# A nanobody against an AtuA-like ferredoxin-fold protein

The surface covered by this nanobody was a stretch of β-strands, flanked by a short helical segment and several loops, on an AtuA-like ferredoxin-fold domain-containing protein from Actinomycetota. It combined exposed hydrophobic side chains with asparagines and basic residues. All structures and changes in binding described here came from calculation, and none was measured.

Target: MDSVAPTGEVNVVPAAGPDADRPDGETTAVPIGRVVGARSGDKGGNANLGVFARTPAGWAWLDWFLTTDRLRTLLPEAADLKVDRYRLPNLMSLNFVIHGILQEGVAASTRQDGQAKGLGEWLRSRVVDVPVELLG

Starting nanobody: QVQLQESGGGLVQAGGSLRLSCAASGYTDSIEAVGWYRQAPGKEREFVAAIRWDGDTLYADSVKGRFTISRDNAKNTVYLQMNSLKPEDTAVYYCAAYRLDGTFRLYWGQGTQVTVSS

Computed backbone of the complex, before any changes:
Amino acid sequence: MDSVAPTGEVNVVPAAGPDADRPDGETTAVPIGRVVGARSGDKGGNANLGVFARTPAGWAWLDWFLTTDRLRTLLPEAADLKVDRYRLPNLMSLNFVIHGILQEGVAASTRQDGQAKGLGEWLRSRVVDVPVELLG
Amino acid sequence: QVQLQESGGGLVQAGGSLRLSCAASGYTDSIEAVGWYRQAPGKEREFVAAIRWDGDTLYADSVKGRFTISRDNAKNTVYLQMNSLKPEDTAVYYCAAYRLDGTFRLYWGQGTQVTVSS
Repeated sequence: MDSVAPTGEVNVVPAAGPDADRPDGETTAVPIGRVVGARSGDKGGNANLGVFARTPAGWAWLDWFLTTDRLRTLLPEAADLKVDRYRLPNLMSLNFVIHGILQEGVAASTRQDGQAKGLGEWLRSRVVDVPVELLG
Repeated sequence: QVQLQESGGGLVQAGGSLRLSCAASGYTDSIEAVGWYRQAPGKEREFVAAIRWDGDTLYADSVKGRFTISRDNAKNTVYLQMNSLKPEDTAVYYCAAYRLDGTFRLYWGQGTQVTVSS
């Protein structure tokens, strides 16, 4: 689902992000957290998950790589949930809202403590094919 | 709500320096990033620099090497040190905050004028 502009906000200004080529060379299987940071929290029954690159090339890769379908694959508890994806290019960041992940049947499972605080660390631990160029 | 107040703008000669401040108040616990934007007359507002909650920084190409963004968590204040100023840096500078709360709104300050004379 494409993001829509929020209503009632004080100011909305389109913001350009860095312009860099997406790495297209050799990849290696490592935790995605080697090249992105993540921060998560909860609001109501939903999780908010921010994922951010640390370099312009990393952002170009992240923005291409981490679709909602990919996220559902990497976080199986979200496989059947509504996921909204928002791009914040000027911060080299994606923000996801995962609806209903904290509902009683889902949130009571093994991942937490009953909260979404560990979700970012869980995402960062997932092994994916990361361009060697981004690993330094 | 988050309230942002910019200060530190003014008139300076080319080659000079200014330090802008952005003081944040209100509900600041979940601020993910604070950034600086600028708007020259007749132009769209453009990104200048940002600092994330973990200290990572981002810069527009036009200011890399000349501007430095930093943060003082004890004062809830973000600074933009602007060195080697050029007339094309003349603009109203705005700070903006992004919160991790799913609304995706930027919270804006009122702006501070920076004028660089040749």

Residues are numbered sequentially along each chain, not by an antibody scheme. Each mutant was made from the incumbent, the best design up to that point, and compared with it.

## CDR3 and CDR1 against the strands

The first mutant combined G102->N and T103->G in CDR3, and predicted affinity increased. The old residues had only grazed the target. In a shifted pose, binder N102 formed a backbone hydrogen bond with target N48, G103 formed one with target N95, and binder D101 gained a salt bridge to target K43. Contacts with target V13 and V97 were lost. Moving the flexible glycine along the loop may have let it settle against the strands, although neither mutation was tested alone. This mutant became the incumbent.

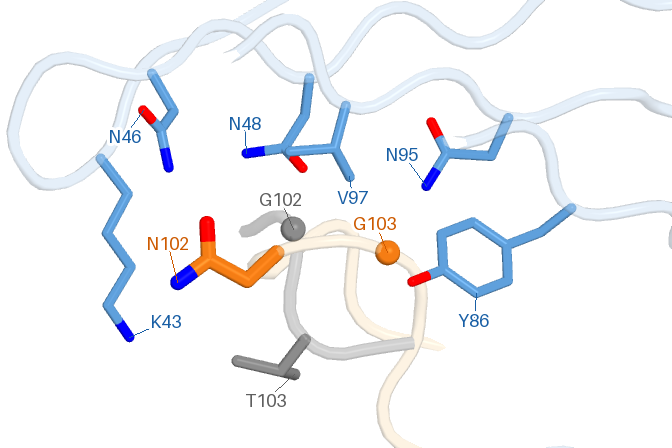
G102->N and T103->G near target K43, N48 and N95, with the old binder laid onto the new pose; old side chains are gray, new ones orange and target residues blue. Only one of the repeated predictions is pictured each time, with dashes for its possible hydrogen bonds; the text follows the consensus of the predictions, so the two can differ.

With L100->D and D101->V, the nanobody was far less likely to bind, by the model. Binder L100 had rested against target N48, and D101 had paired with target K43. The mutant could not be placed reliably, so its contacts were unknown. Removing a nonpolar contact and a charge pair together was a plausible cause, and the incumbent stayed.

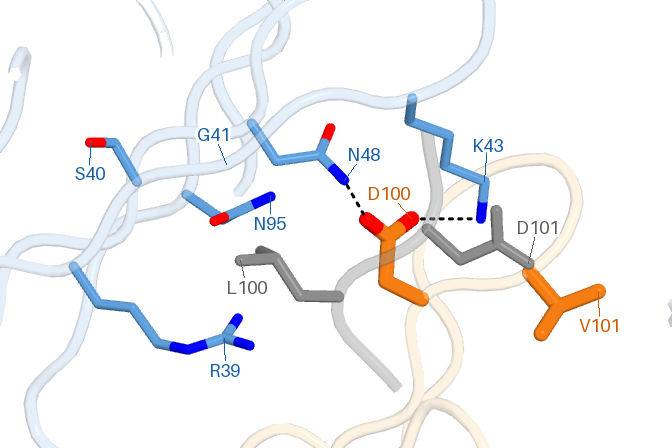
L100->D and D101->V, with target R39, K43, N48 and N95.

E32->I in CDR1, together with F104->L in CDR3, was predicted to stabilize the complex. Binder E32 gave up a salt bridge with target R39, and the isoleucine made only glancing contacts. Where binder F104 had lain against target L88 and N95, leucine met V12, Y86 and L88, a largely hydrophobic patch that may have suited its smaller, branched shape. As the pose moved, binder D101 and N102 gained hydrogen bonds to target N48 and N46, respectively, while G103 lost its bond to N95. Both mutations were carried forward, with their separate contributions unresolved.

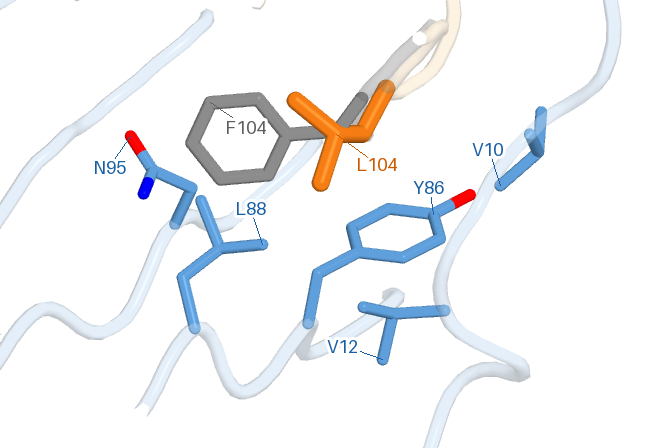
F104->L among target V10, V12, Y86 and L88.

## CDR2, CDR3 and the helical segment

The calculation disfavored R52->H in CDR2. The binder's arginine had lain along target F52 while hydrogen-bonding to the backbone of target A53 and L91. Histidine kept the ring contact but lost those bonds, probably for lack of reach, and binder A33 came away from target L91. A new salt bridge between binder D56 and target R54 did not compensate, so arginine was retained.

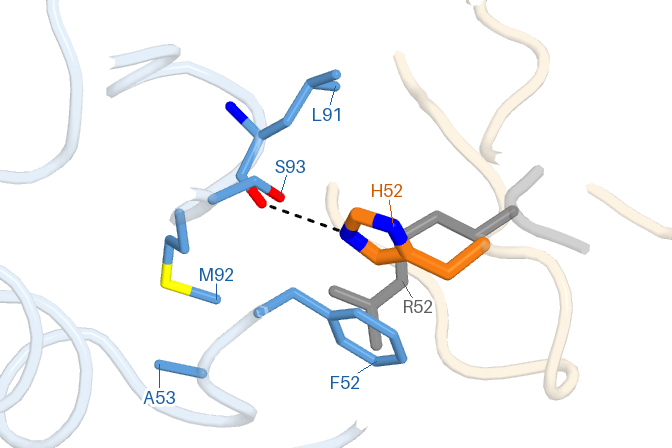
R52->H beside target F52, A53 and L91.

Predicted affinity rose with R99->D in CDR3. Neither residue touched the target consistently, so direct contacts did not explain the gain. Reversing the charge may have altered the loop's shape or eased its approach to a basic surface. The pose changed: binder D29 gained a backbone hydrogen bond with target R39, and L100 and G103 gained such bonds with target N95, while some contacts with target N46 and N48 disappeared. This became the new incumbent.

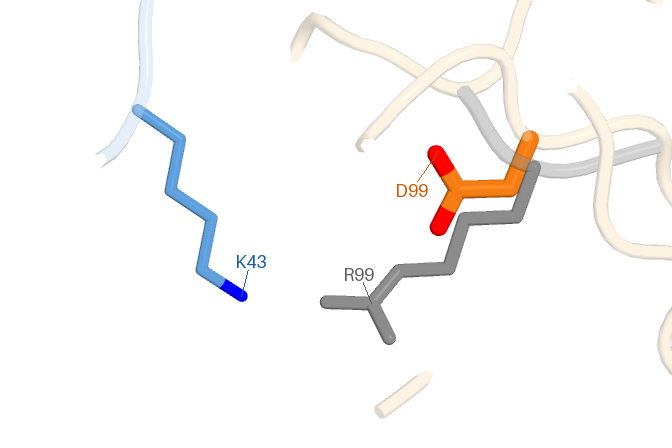
R99->D, shown with target K43.

The L58->V mutant was predicted to bind worse. Both binder side chains contacted target L91 and M92, though the pose shifted. The shorter valine presumably fitted this hydrophobic pair less snugly, and leucine was kept.

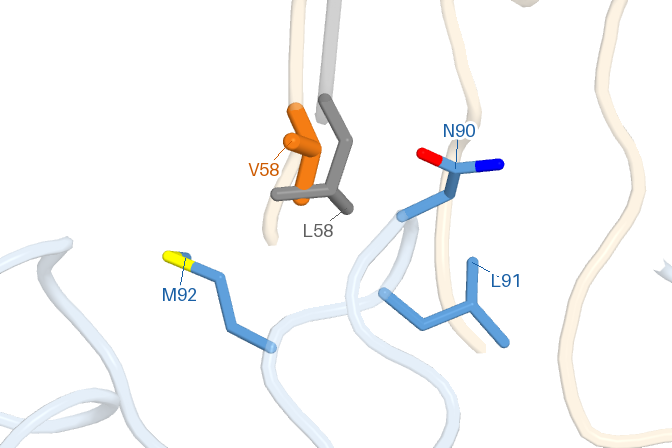
L58->V next to target N90, L91 and M92.

Pairing Y98->F with L100->M left predicted affinity essentially unchanged. The binder's phenylalanine sat against target L91 as tyrosine had, suggesting that the hydroxyl mattered little. Methionine preserved the backbone hydrogen bond with target N95 and, in an adjusted pose, also reached target R39, S40 and N48. The wider contact brought no net gain, and neither mutation was adopted.

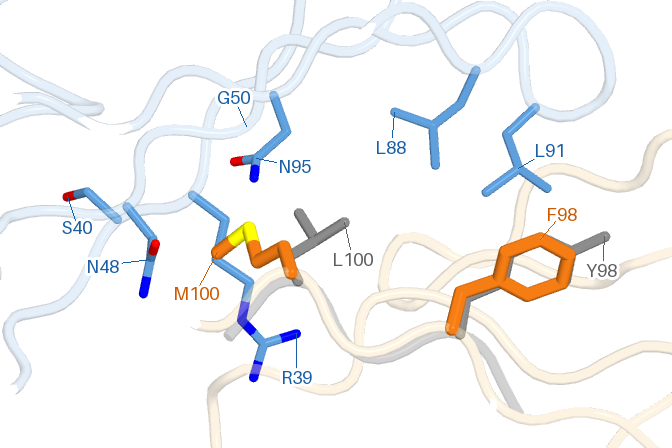
Y98->F and L100->M, with target R39, N48, L91 and N95.

## The basic residues at the edges

D56->Y and D101->N together were predicted to destabilize the complex. Binder D56 had only brushed target A53 and R54, whereas tyrosine leaned on R54 and M92. Binder N101 hydrogen-bonded to target N48 and the backbone of D42 but, being neutral, could not keep the salt bridge to K43. The pose shifted, and binder L100 left target N95 for R39 and S40. The lost charge pair was a reasonable suspect, though the tyrosine could not be excluded. The incumbent stood.

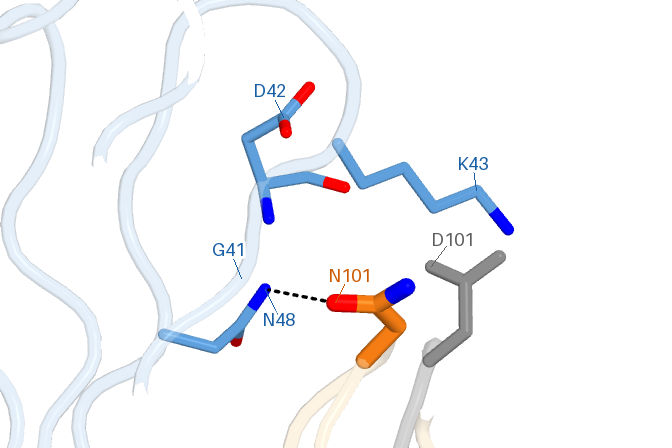
D101->N near target D42, K43 and N48.

D56->L on its own was favored by the calculation. Like the aspartate, the binder's leucine lay only loosely near target A53 and R54, though it also approached M92. The clearer changes came elsewhere in the shifted pose, where binder R52 closed against target L91 and L104 against target V10. The benefit may therefore have been indirect, or may have reflected removal of a carboxylate that lacked a steady partner. Leucine entered the incumbent.

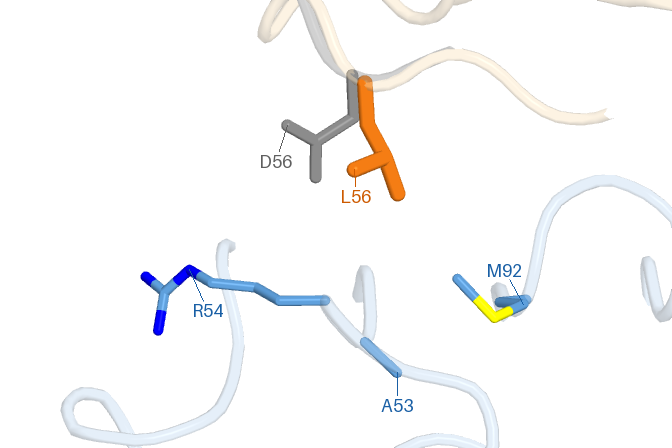
D56->L beside target A53, R54 and M92.

## Around the target's L91, F52 and N-terminal loop

Y98->W made no appreciable difference to predicted binding. The larger ring still rested on target L91, while binder L104 lost contact with target V10. This site appeared to accept different aromatic rings without rewarding size, and tyrosine remained.

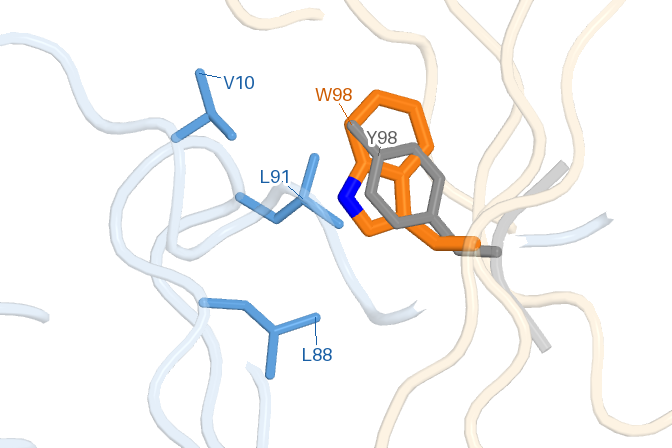
Y98->W with target V10, L88 and L91.

Predicted affinity fell sharply with R52->Y and G103->F. Binder Y52 retained the contact with target F52 and the hydrogen bond to the L91 backbone, but lost arginine's bond to A53. Binder F103 lay against target Y86, N95 and V97, yet the backbone hydrogen bonds from positions 100 and 103 to N95 vanished as the pose moved. The added bulk may have displaced CDR3, although the two mutations could not be separated. Both were discarded.

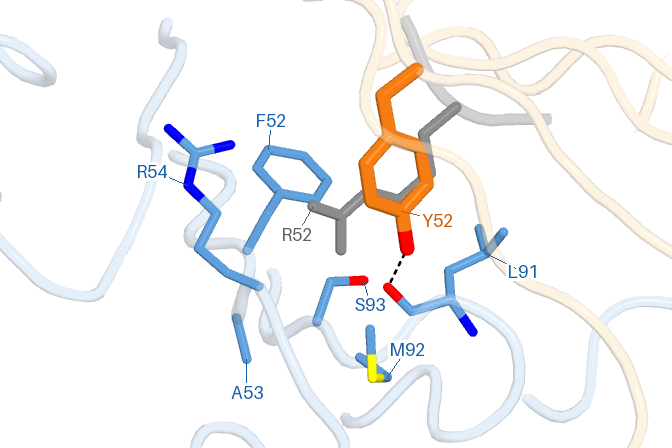
R52->Y near target F52, A53 and L91.

The calculation was indifferent to L106->F. The binder's leucine had skimmed target E9 and V10, and phenylalanine skimmed A5 and P6 instead, while binder L100 picked up a contact with target N48. Position 106 seemed too peripheral for a larger side chain to help, and it stayed leucine.

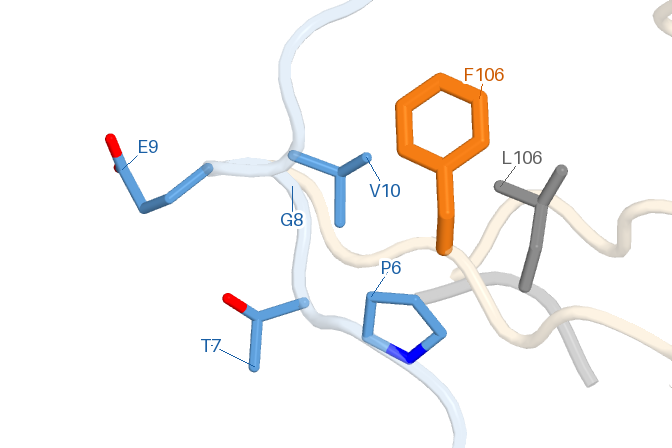
L106->F alongside target P6, E9 and V10.

A mutant carrying R52->H and G103->D was predicted to bind much worse. Histidine kept a hydrogen bond to the target's L91 backbone this time, but again lacked the one to A53. Binder D103 found no stable partner, and in the altered pose both it and L100 were detached from target N95. The drop exceeded that for R52->H alone, suggesting an added cost for replacing glycine, though the incumbent had changed in between. Neither mutation was kept.

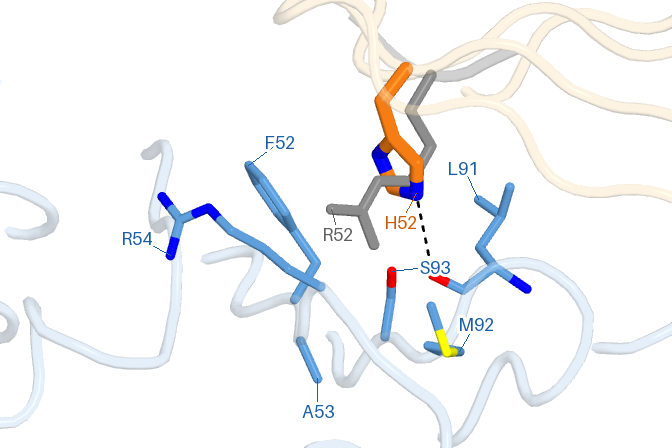
R52->H with target F52, A53, R54 and L91.

L100->M with L104->Y was predicted neither to stabilize nor to destabilize the complex. Methionine again extended toward target R39, S40 and N48 while holding the backbone bond with N95. Tyrosine covered target V10, V12 and L88 as leucine had, and added a hydrogen bond to the backbone of target N11. Such an exposed bond may merely have replaced one to water. The incumbent was unchanged.

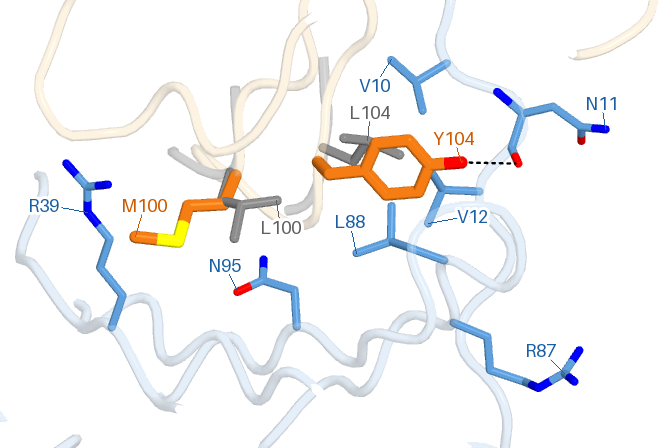
L100->M and L104->Y, with target V10, N11, V12, R39, L88 and N95.

For W53->Y with L56->I, predicted affinity stayed about level. The binder's tyrosine met target R39 and F52 just as tryptophan had, and isoleucine made firmer contact with target R54. New interactions elsewhere, including a salt bridge between binder D29 and target K117, yielded no overall advantage. These conservative exchanges appeared tolerable but were not carried forward.

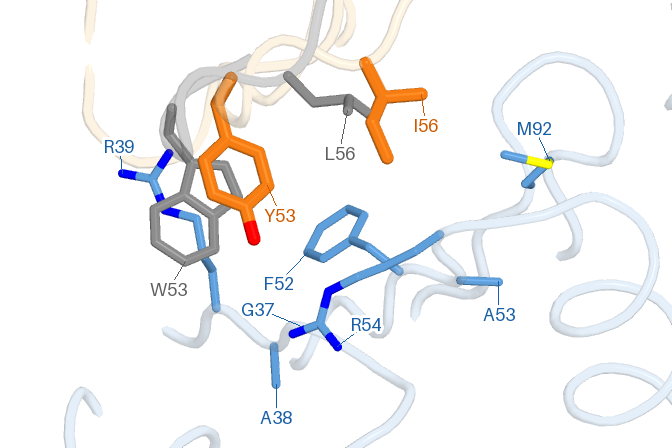
W53->Y and L56->I near target R39, F52 and R54.

## The interface as a whole

The best design carried E32->I, D56->L, R99->D, G102->N, T103->G and F104->L. It was predicted to bind far better than the starting nanobody, with a confidently modelled interface.

Final nanobody: QVQLQESGGGLVQAGGSLRLSCAASGYTDSIIAVGWYRQAPGKEREFVAAIRWDGLTLYADSVKGRFTISRDNAKNTVYLQMNSLKPEDTAVYYCAAYDLDNGLRLYWGQGTQVTVSS

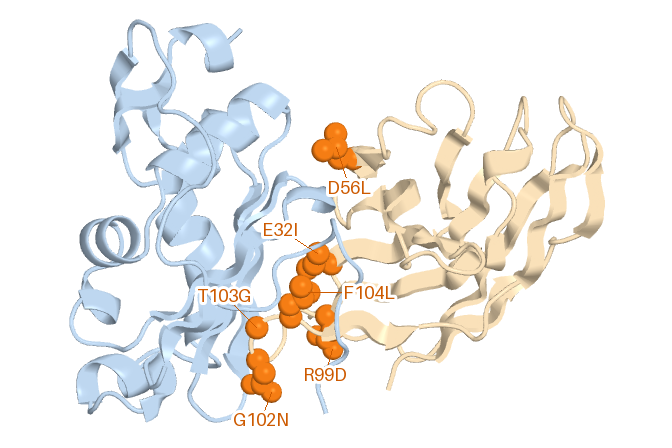
The final complex, with the target in pale blue, the binder in pale orange and side chains that differ from the start as orange spheres.

The predictions favored a binder that covered the target's hydrophobic patches and secured them with well-placed polar contacts. Around target F52, L91 and M92, the preferred residues were arginine at binder position 52, which reached the target backbone, and leucine rather than valine at 58. Aromatic rings served at binder positions 53 and 98, and a leucine at 104 covered target V10, V12 and L88, with tyrosine apparently tolerated.

Along the strands, the favored CDR3 had leucine or methionine at 100 and glycine at 103, both making backbone hydrogen bonds with target N95, and aspartate at 101 facing target K43. The evidence for these positions came from paired mutations. Single mutations supported leucine at 56 and aspartate at 99, despite little or no direct contact.

The calculations argued against replacing binder R52, shortening L58, and combinations that removed the charge at 101 or put a bulky or acidic residue at 103. Larger rings at 98 and 106 offered no predicted gain.